# Mutations of a nanobody against a DUF2170 family protein

The target was a DUF2170 family protein from Pseudomonadota: MENEAMSQQWTTKALYDAINATEEFPHREHLTLTLEHGTDPSISLELASYGDLHVHLAASGEQVFVSTVLCHADQVDDRAGFNDACLRLNPHNPLSNIGITTVGDEDVYTIFGELSSRSPLSNIIEEILVLAHNTIRAAHELKSFIH

Starting nanobody, numbered sequentially along its chain: QVQLVESGGGLVQAGGSLRLSCAASGNIDIIVSMGWYRQTPGSQRELVATINRLFLASAGNTNYVDSVKGRFTISGDNAKNTVYLQMSSLKPEDTAVYYCNLIEFDSSENEVYEYWGQGTQVTVSS

Predicted starting complex, target first:
Amino acid sequence: MENEAMSQQWTTKALYDAINATEEFPHREHLTLTLEHGTDPSISLELASYGDLHVHLAASGEQVFVSTVLCHADQVDDRAGFNDACLRLNPHNPLSNIGITTVGDEDVYTIFGELSSRSPLSNIIEEILVLAHNTIRAAHELKSFIH
Amino acid sequence: QVQLVESGGGLVQAGGSLRLSCAASGNIDIIVSMGWYRQTPGSQRELVATINRLFLASAGNTNYVDSVKGRFTISGDNAKNTVYLQMSSLKPEDTAVYYCNLIEFDSSENEVYEYWGQGTQVTVSS
């Protein structure tokens, strides 16, 4: 009963409030959170200690989704080679991986992951930090493809 | 251990120019960013300028405190792990100790580390 009562689904607003209140986030004095209001709210995190990395976080039904932009497709010199390199990196990325999504009319390469919306806050914080680590490593490993 | 060595400070007349340099040495994994901060007695250390050393969508992106925009330029030499601050149109209020900063990601430990130089004095006389 106690564990089941603690297993409620996150909403984006509740997640924003929890992250804003916690002392568990490393380097939290360098963390900036913004809640984007509306029908489909989302959280924007700026991680100054991780190279001013921008992370997007949202809860949607049964999932919490986390992502960041790695690069824009028009920055990539050799798309076929780059895609192959991304796919070969993915098995080495814990908890989040490289994909392509469309923003407006443009393809962007993202690093993204998902958790159950019933995950404890500590797991969600871990997901964000591991995503930041994966993004730094991918940026370093793939820099020769980017102009 | 990472060591940061600053140079280029000194005394200059208002309206003049200085170029600060900072070289990083030691066992450095992935440089995330480098930058310059400054401090006057009785104040907290203030960001002056940073440069992102990662390629991402923000590769080479710079950030400046408003009071130096248009007057100061940060640049880097990735081959030498070196960052520069070109300071132009200097004002007496730019007088401070300037500190080099480096943020490293250690991929074997999944940790970020922050390093500081010893500081170099910039004095702008009116």

All structures and binding changes were predicted by computer rather than measured.

Design 1. The nanobody's valine 32 was changed to phenylalanine and asparagine 110 to glutamine. Val32, in CDR1, had rested against target Tyr50; Asn110, in CDR3, had touched target His133 and hydrogen-bonded to Arg137. Predicted affinity fell sharply below that of the starting sequence, the first incumbent. No reliable pose emerged, so crowding by either larger side chain remained conjecture.

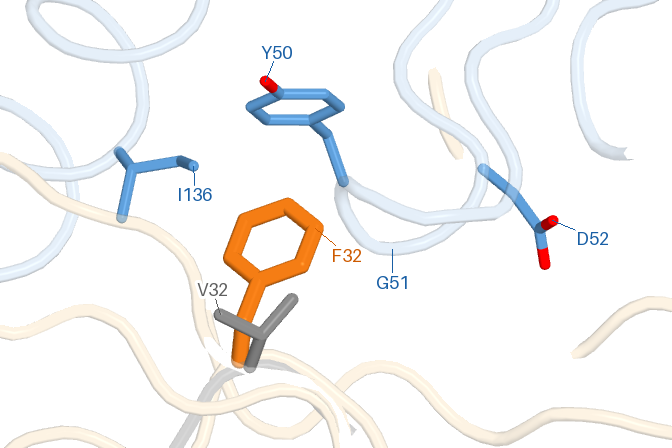
Valine 32 to phenylalanine near target Tyr50 and Ile136, with the old side chain gray, the new one orange and target residues blue. Throughout, dashed lines are the polar contacts of just the one model drawn; the text follows the consensus of the predictions, so the two can differ.

Design 2. Isoleucine 103, in CDR3, was changed to leucine; it had only grazed Ser49 in a target loop. Predicted binding was steady. Leucine settled against Ser49, but exchanging such similar hydrophobic residues apparently added little, and the incumbent stayed.

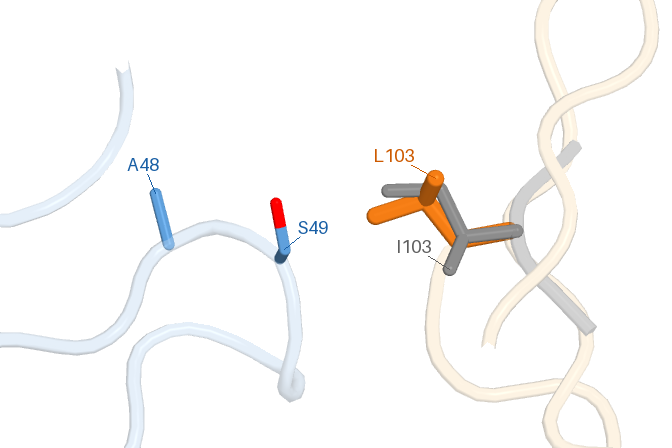
Isoleucine 103 to leucine beside target Ala48 and Ser49.

Design 3. Phenylalanine 55, in CDR2, was changed to lysine; its ring had lain against target Lys143. The modelled interaction kept the incumbent's strength. Lysine found no lasting partner, suggesting that the ring's contact had been worth little. The mutation was not retained.

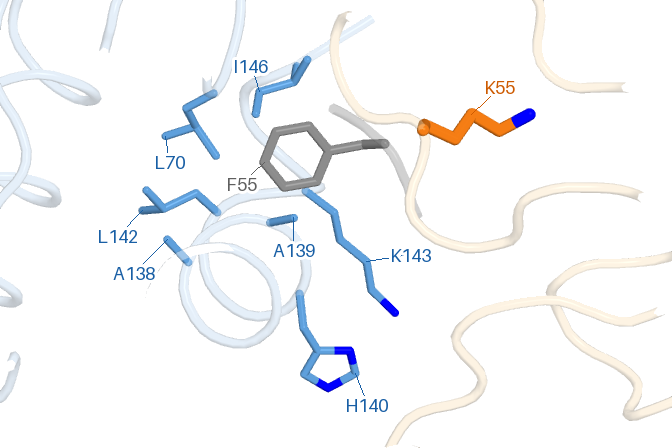
Phenylalanine 55 to lysine near target Ala139, Lys143 and Ile146.

Design 4. Alanine 57, in CDR2, was changed to asparagine; its backbone had hydrogen-bonded to that of target Leu70. Binding was predicted to be essentially unchanged, and the incumbent stood. The pose shifted and Asn57 made no persistent contact, so that bond seemed dispensable at this stage.

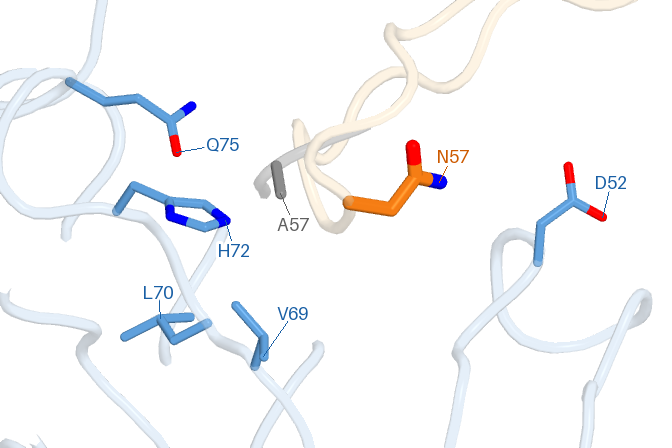
Asparagine in place of alanine 57, near target Val69, Leu70 and His72.

Design 5. In CDR2, asparagine 52 was changed to serine and leucine 54 to threonine. Asn52 had hydrogen-bonded to the backbone of target Gly51, and Leu54 had touched target Ile136. Under these mutations, computed binding was unaffected. Both new residues bonded to the Gly51 backbone, and Thr54 still met Ile136. Nanobody Thr50 gained a bond to target Asp52, while Ala57 lost its bond to target Leu70. Gains and losses may have cancelled, and neither mutation was kept.

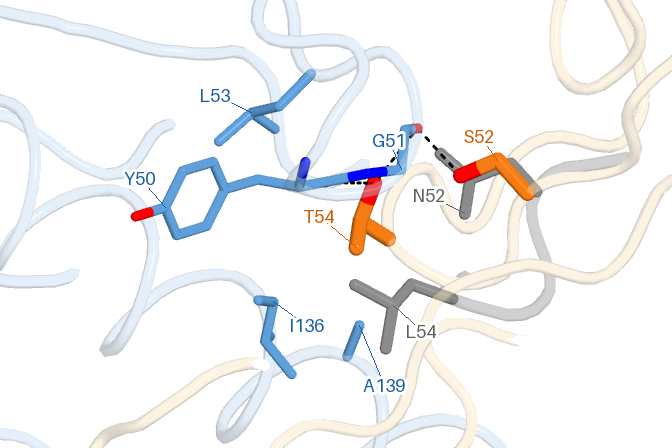
Leucine 54 to threonine and asparagine 52 to serine near target Gly51 and Ile136, with the old binder laid onto the new pose.

Design 6. Leucine 56, in CDR2, was changed to isoleucine. It had contacted Leu70 on a target strand and Thr135 and Ala139 on a helix. Predicted affinity improved, making this design the incumbent. Ile56 kept the helix contacts and released Leu70. Nanobody Val32 reached target Ile136, Leu54 reached target His140, and Ser58 paired its backbone with that of target His54. Branching closer to the backbone probably seated the loop better against both helix and strand.

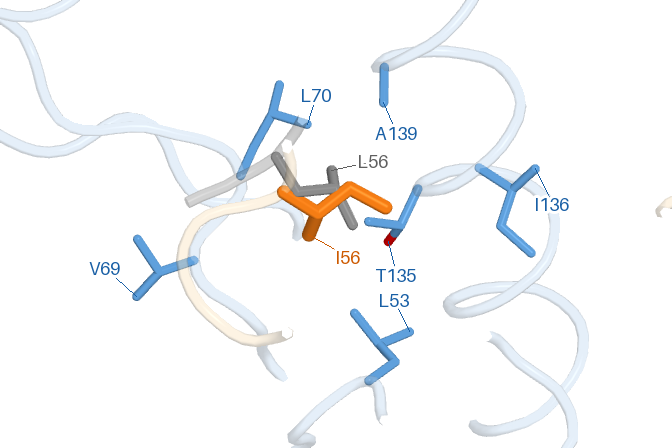
Leucine 56 to isoleucine among target Leu70, Thr135, Ile136 and Ala139.

Design 7. Isoleucine 30, in CDR1, was changed to asparagine; it had leaned on target His140. Predicted binding was far lower, and the mutation was discarded. Asn30 hydrogen-bonded to His140, but the pose moved. Nanobody Phe55 took up helix contacts, while Ile56 left target Thr135 and Ala139 and Ala57 lost its backbone bond. A polar bond was evidently a poor substitute for hydrophobic packing here.

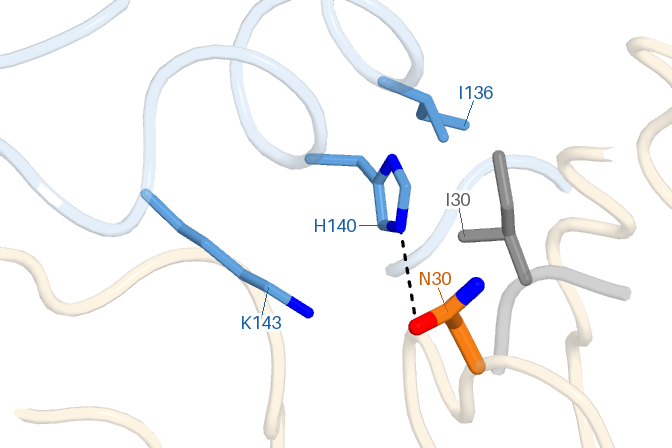
Isoleucine 30 to asparagine near target Ile136, His140 and Lys143.

Design 8. Leucine 54 was changed to isoleucine and serine 58 to aspartate. Leu54 had covered target Ile136, Ala139 and His140. Ser58, also in CDR2, had paired with the backbones of target His54 and Val69 and hydrogen-bonded to Thr68. The modelled interaction lost strength against the incumbent, which remained. Ile54 no longer reached Ile136, and Asp58 lost steady contact altogether. A charged group may have fitted poorly between the target strands, although either mutation could have been responsible.

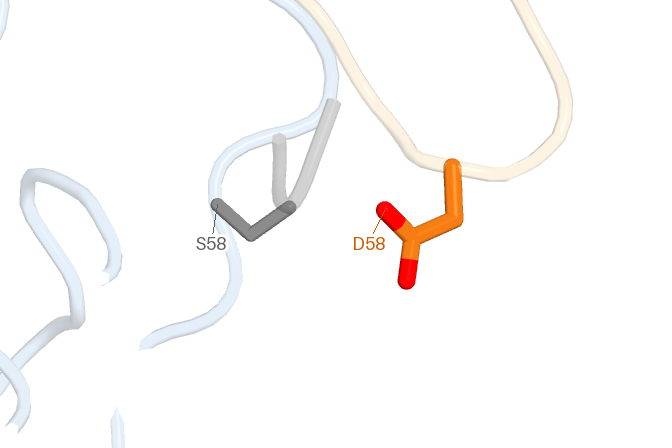
Serine 58 to aspartate, with the old binder laid onto the new pose and no target residue close enough to be drawn.

Design 9. Isoleucine 103, now resting on target Ser49, was changed to leucine in the Ile56 background. Binding was predicted to match the incumbent's. Leucine made the same contact, so branching seemed unimportant here, and isoleucine stayed.

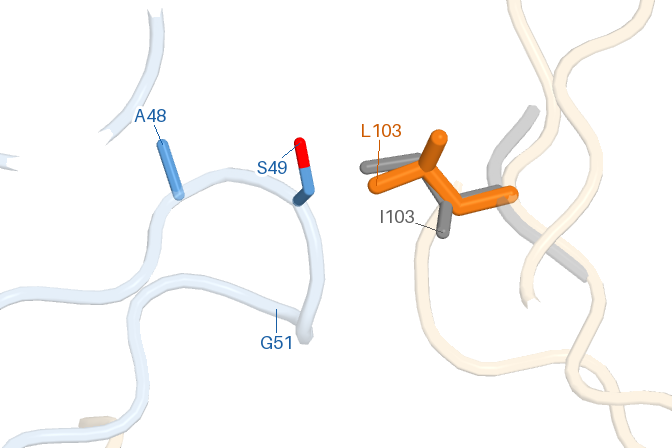
Isoleucine 103 to leucine near target Ala48, Ser49 and Gly51.

Design 10. Isoleucine 103, the partner of target Ser49, was changed to serine. Under this mutation, computed binding was worse, and the incumbent held. Ser103 made no stable contact; nanobody Val32 also left target Ile136, and Leu54 left target His140. Since leucine was tolerated, hydrophobic bulk at this position probably helped support the wider interface.

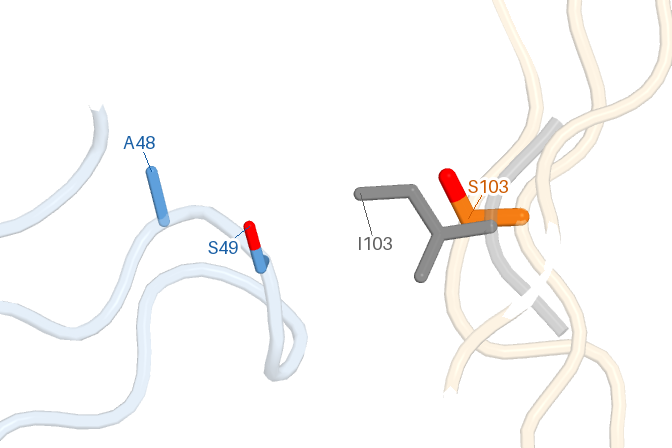
Isoleucine 103 to serine beside target Ala48 and Ser49.

Design 11. Serine 58 was changed to glycine, removing a side chain that had engaged the target strands around His54, Thr68 and Val69. Predicted affinity declined, so serine was retained. Gly58 preserved the backbone pairing with His54 and Val69 but lost the remaining contacts, including the bond to Thr68. Backbone pairing alone appeared insufficient: serine probably contributed both a well-placed hydroxyl and a less flexible chain.

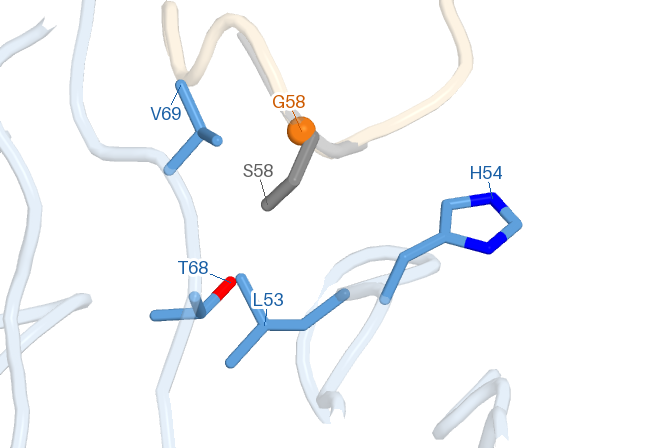
Serine 58 to glycine near target His54, Thr68 and Val69.

Design 12. Isoleucine 30 was changed to leucine and asparagine 52 to aspartate. Ile30 had touched target His140, and Asn52 had bonded to the backbone of target Gly51. Predicted binding was much lower, and both mutations were dropped. No trustworthy pose was obtained. Aspartate cannot donate a side-chain hydrogen bond to a backbone carbonyl as asparagine and serine can, but altered shape at position 30 might equally have mattered.

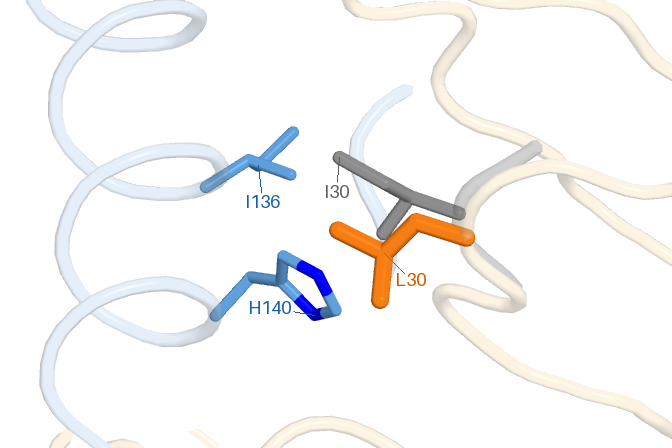
Isoleucine 30 to leucine near target Ile136 and His140.

Design 13. Isoleucine 56 was changed back to leucine, and valine 112, in CDR3, to isoleucine. Ile56 had contacted target Thr135 and Ala139, and Val112 target His27 and Tyr50. The modelled interaction was weaker than the incumbent's, and the pair was not kept. Ile112 had the same partners as valine. Leu56 regained target Leu70, but Leu54 slipped off the helix at Ala139 and His140, and Ser58 lost its backbone pairing with target His54. This largely reversed design 6, implicating position 56 without clearing position 112.

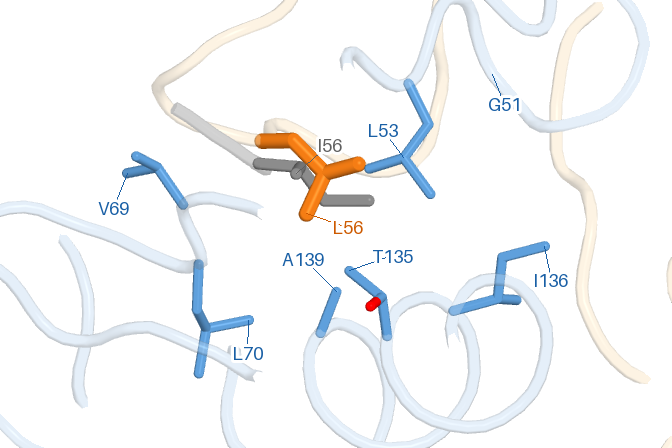
Isoleucine 56 to leucine among target Leu70, Thr135 and Ala139.

Design 14. In CDR2, arginine 53 was changed to phenylalanine and phenylalanine 55 to proline. Arg53 had no regular target partner, and Phe55 had merely brushed target Leu70, Ala139 and Ile146. Binding was predicted to improve, and this design became the incumbent. Pro55 nestled against target Ala139, Lys143 and Ile146, and Ile56 added target Ile136. Proline's compact, rigid ring may have fitted the loop to the helix. Phe53 made no steady contact, but an indirect contribution could not be excluded.

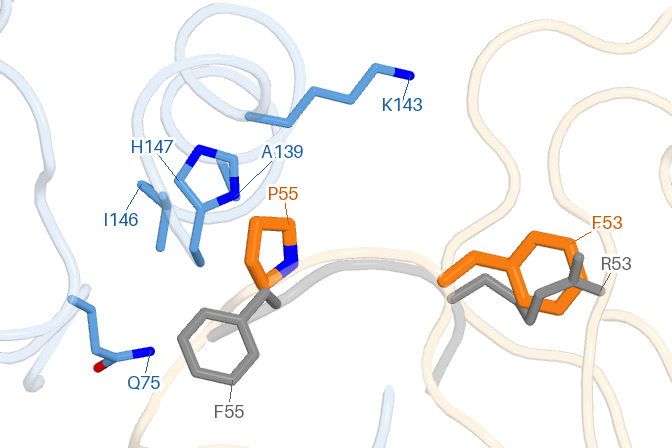
Phenylalanine 55 to proline and arginine 53 to phenylalanine, with target Ala139, Lys143 and Ile146.

Design 15. Isoleucine 103, still against target Ser49, was changed to leucine in the new incumbent. Computed binding was unaffected. Leucine only skimmed target Ala48, Ser49 and Gly51, suggesting that bulk mattered more than exact fit. The incumbent stayed.

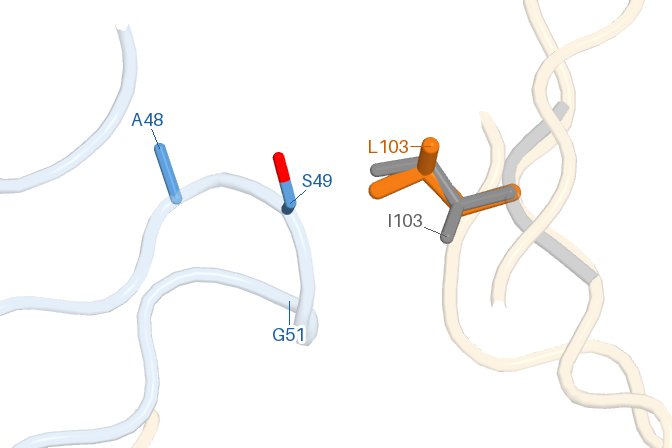
Isoleucine 103 to leucine alongside target Ala48, Ser49 and Gly51.

Design 16. In CDR3, isoleucine 103 was changed to leucine and aspartate 106 to serine. Ile103 had touched target Ser49, while Asp106 had no consistent partner. Predicted affinity held steady, and neither mutation was adopted. Leu103 contacted target Ser49 and Tyr50, and Ser106 remained unengaged. Nanobody Phe105 gained target Arg137 while Asn110 lost target His133, apparently an even exchange.

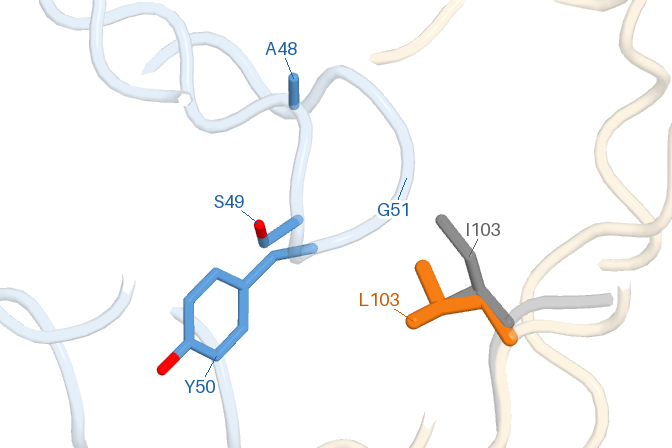
Isoleucine 103 to leucine near target Ser49 and Tyr50.

Design 17. Aspartate 106, which had no lasting target contact, was changed to serine on its own. Predicted binding was level with the incumbent's, and aspartate stayed. Serine also found no partner, and Asn110 again left target His133. Neither that contact nor the charge at position 106 appeared important.

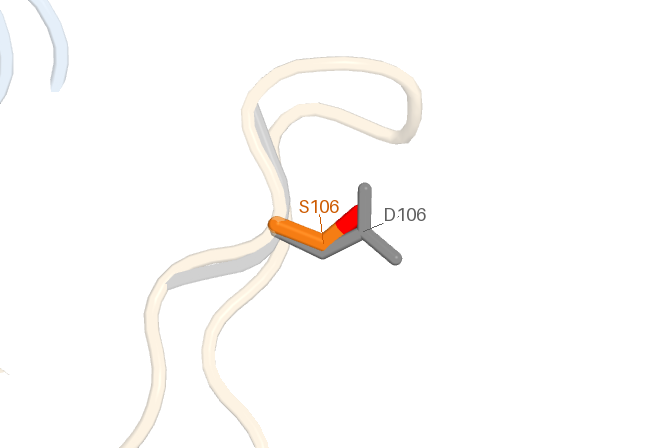
Aspartate 106 to serine, with no target residue close enough to be drawn.

The best sequence was design 14, carrying leucine 56 to isoleucine, arginine 53 to phenylalanine and phenylalanine 55 to proline. It had a confidently modelled interface and was predicted to bind far better than the start.

Final nanobody: QVQLVESGGGLVQAGGSLRLSCAASGNIDIIVSMGWYRQTPGSQRELVATINFLPIASAGNTNYVDSVKGRFTISGDNAKNTVYLQMSSLKPEDTAVYYCNLIEFDSSENEVYEYWGQGTQVTVSS

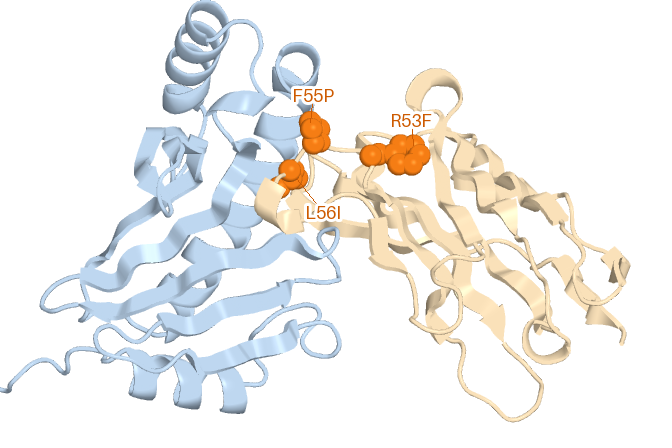
The final complex, with the target pale blue, the binder pale orange and side chains that differ from the start as orange spheres.

The predictions favored compact hydrophobic side chains against the target helix from Thr135 to Lys143: nanobody Ile30, Val32, Leu54 and Ile56, together with Pro55, which was tested only alongside Phe53. At the target strands they favored the small hydroxyl of Ser58 and its backbone pairing. The target's Ala48 to Gly51 loop was best served by isoleucine or leucine at position 103, and probably by a neutral hydrogen-bond donor at position 52. Nanobody Phe105 and Asn110 completed the helix contacts at target His133 and Arg137, and Val112 met target His27 and Tyr50, though none was varied alone.

The predictions disfavored asparagine at nanobody position 30, serine at 103, glycine at 58 and a return to leucine at 56. Phenylalanine at 32, glutamine at 110, leucine at 30, aspartate at 52 or 58, and isoleucine at 54 or 112 appeared only in paired mutations with weaker predicted binding, so they warranted caution rather than individual blame.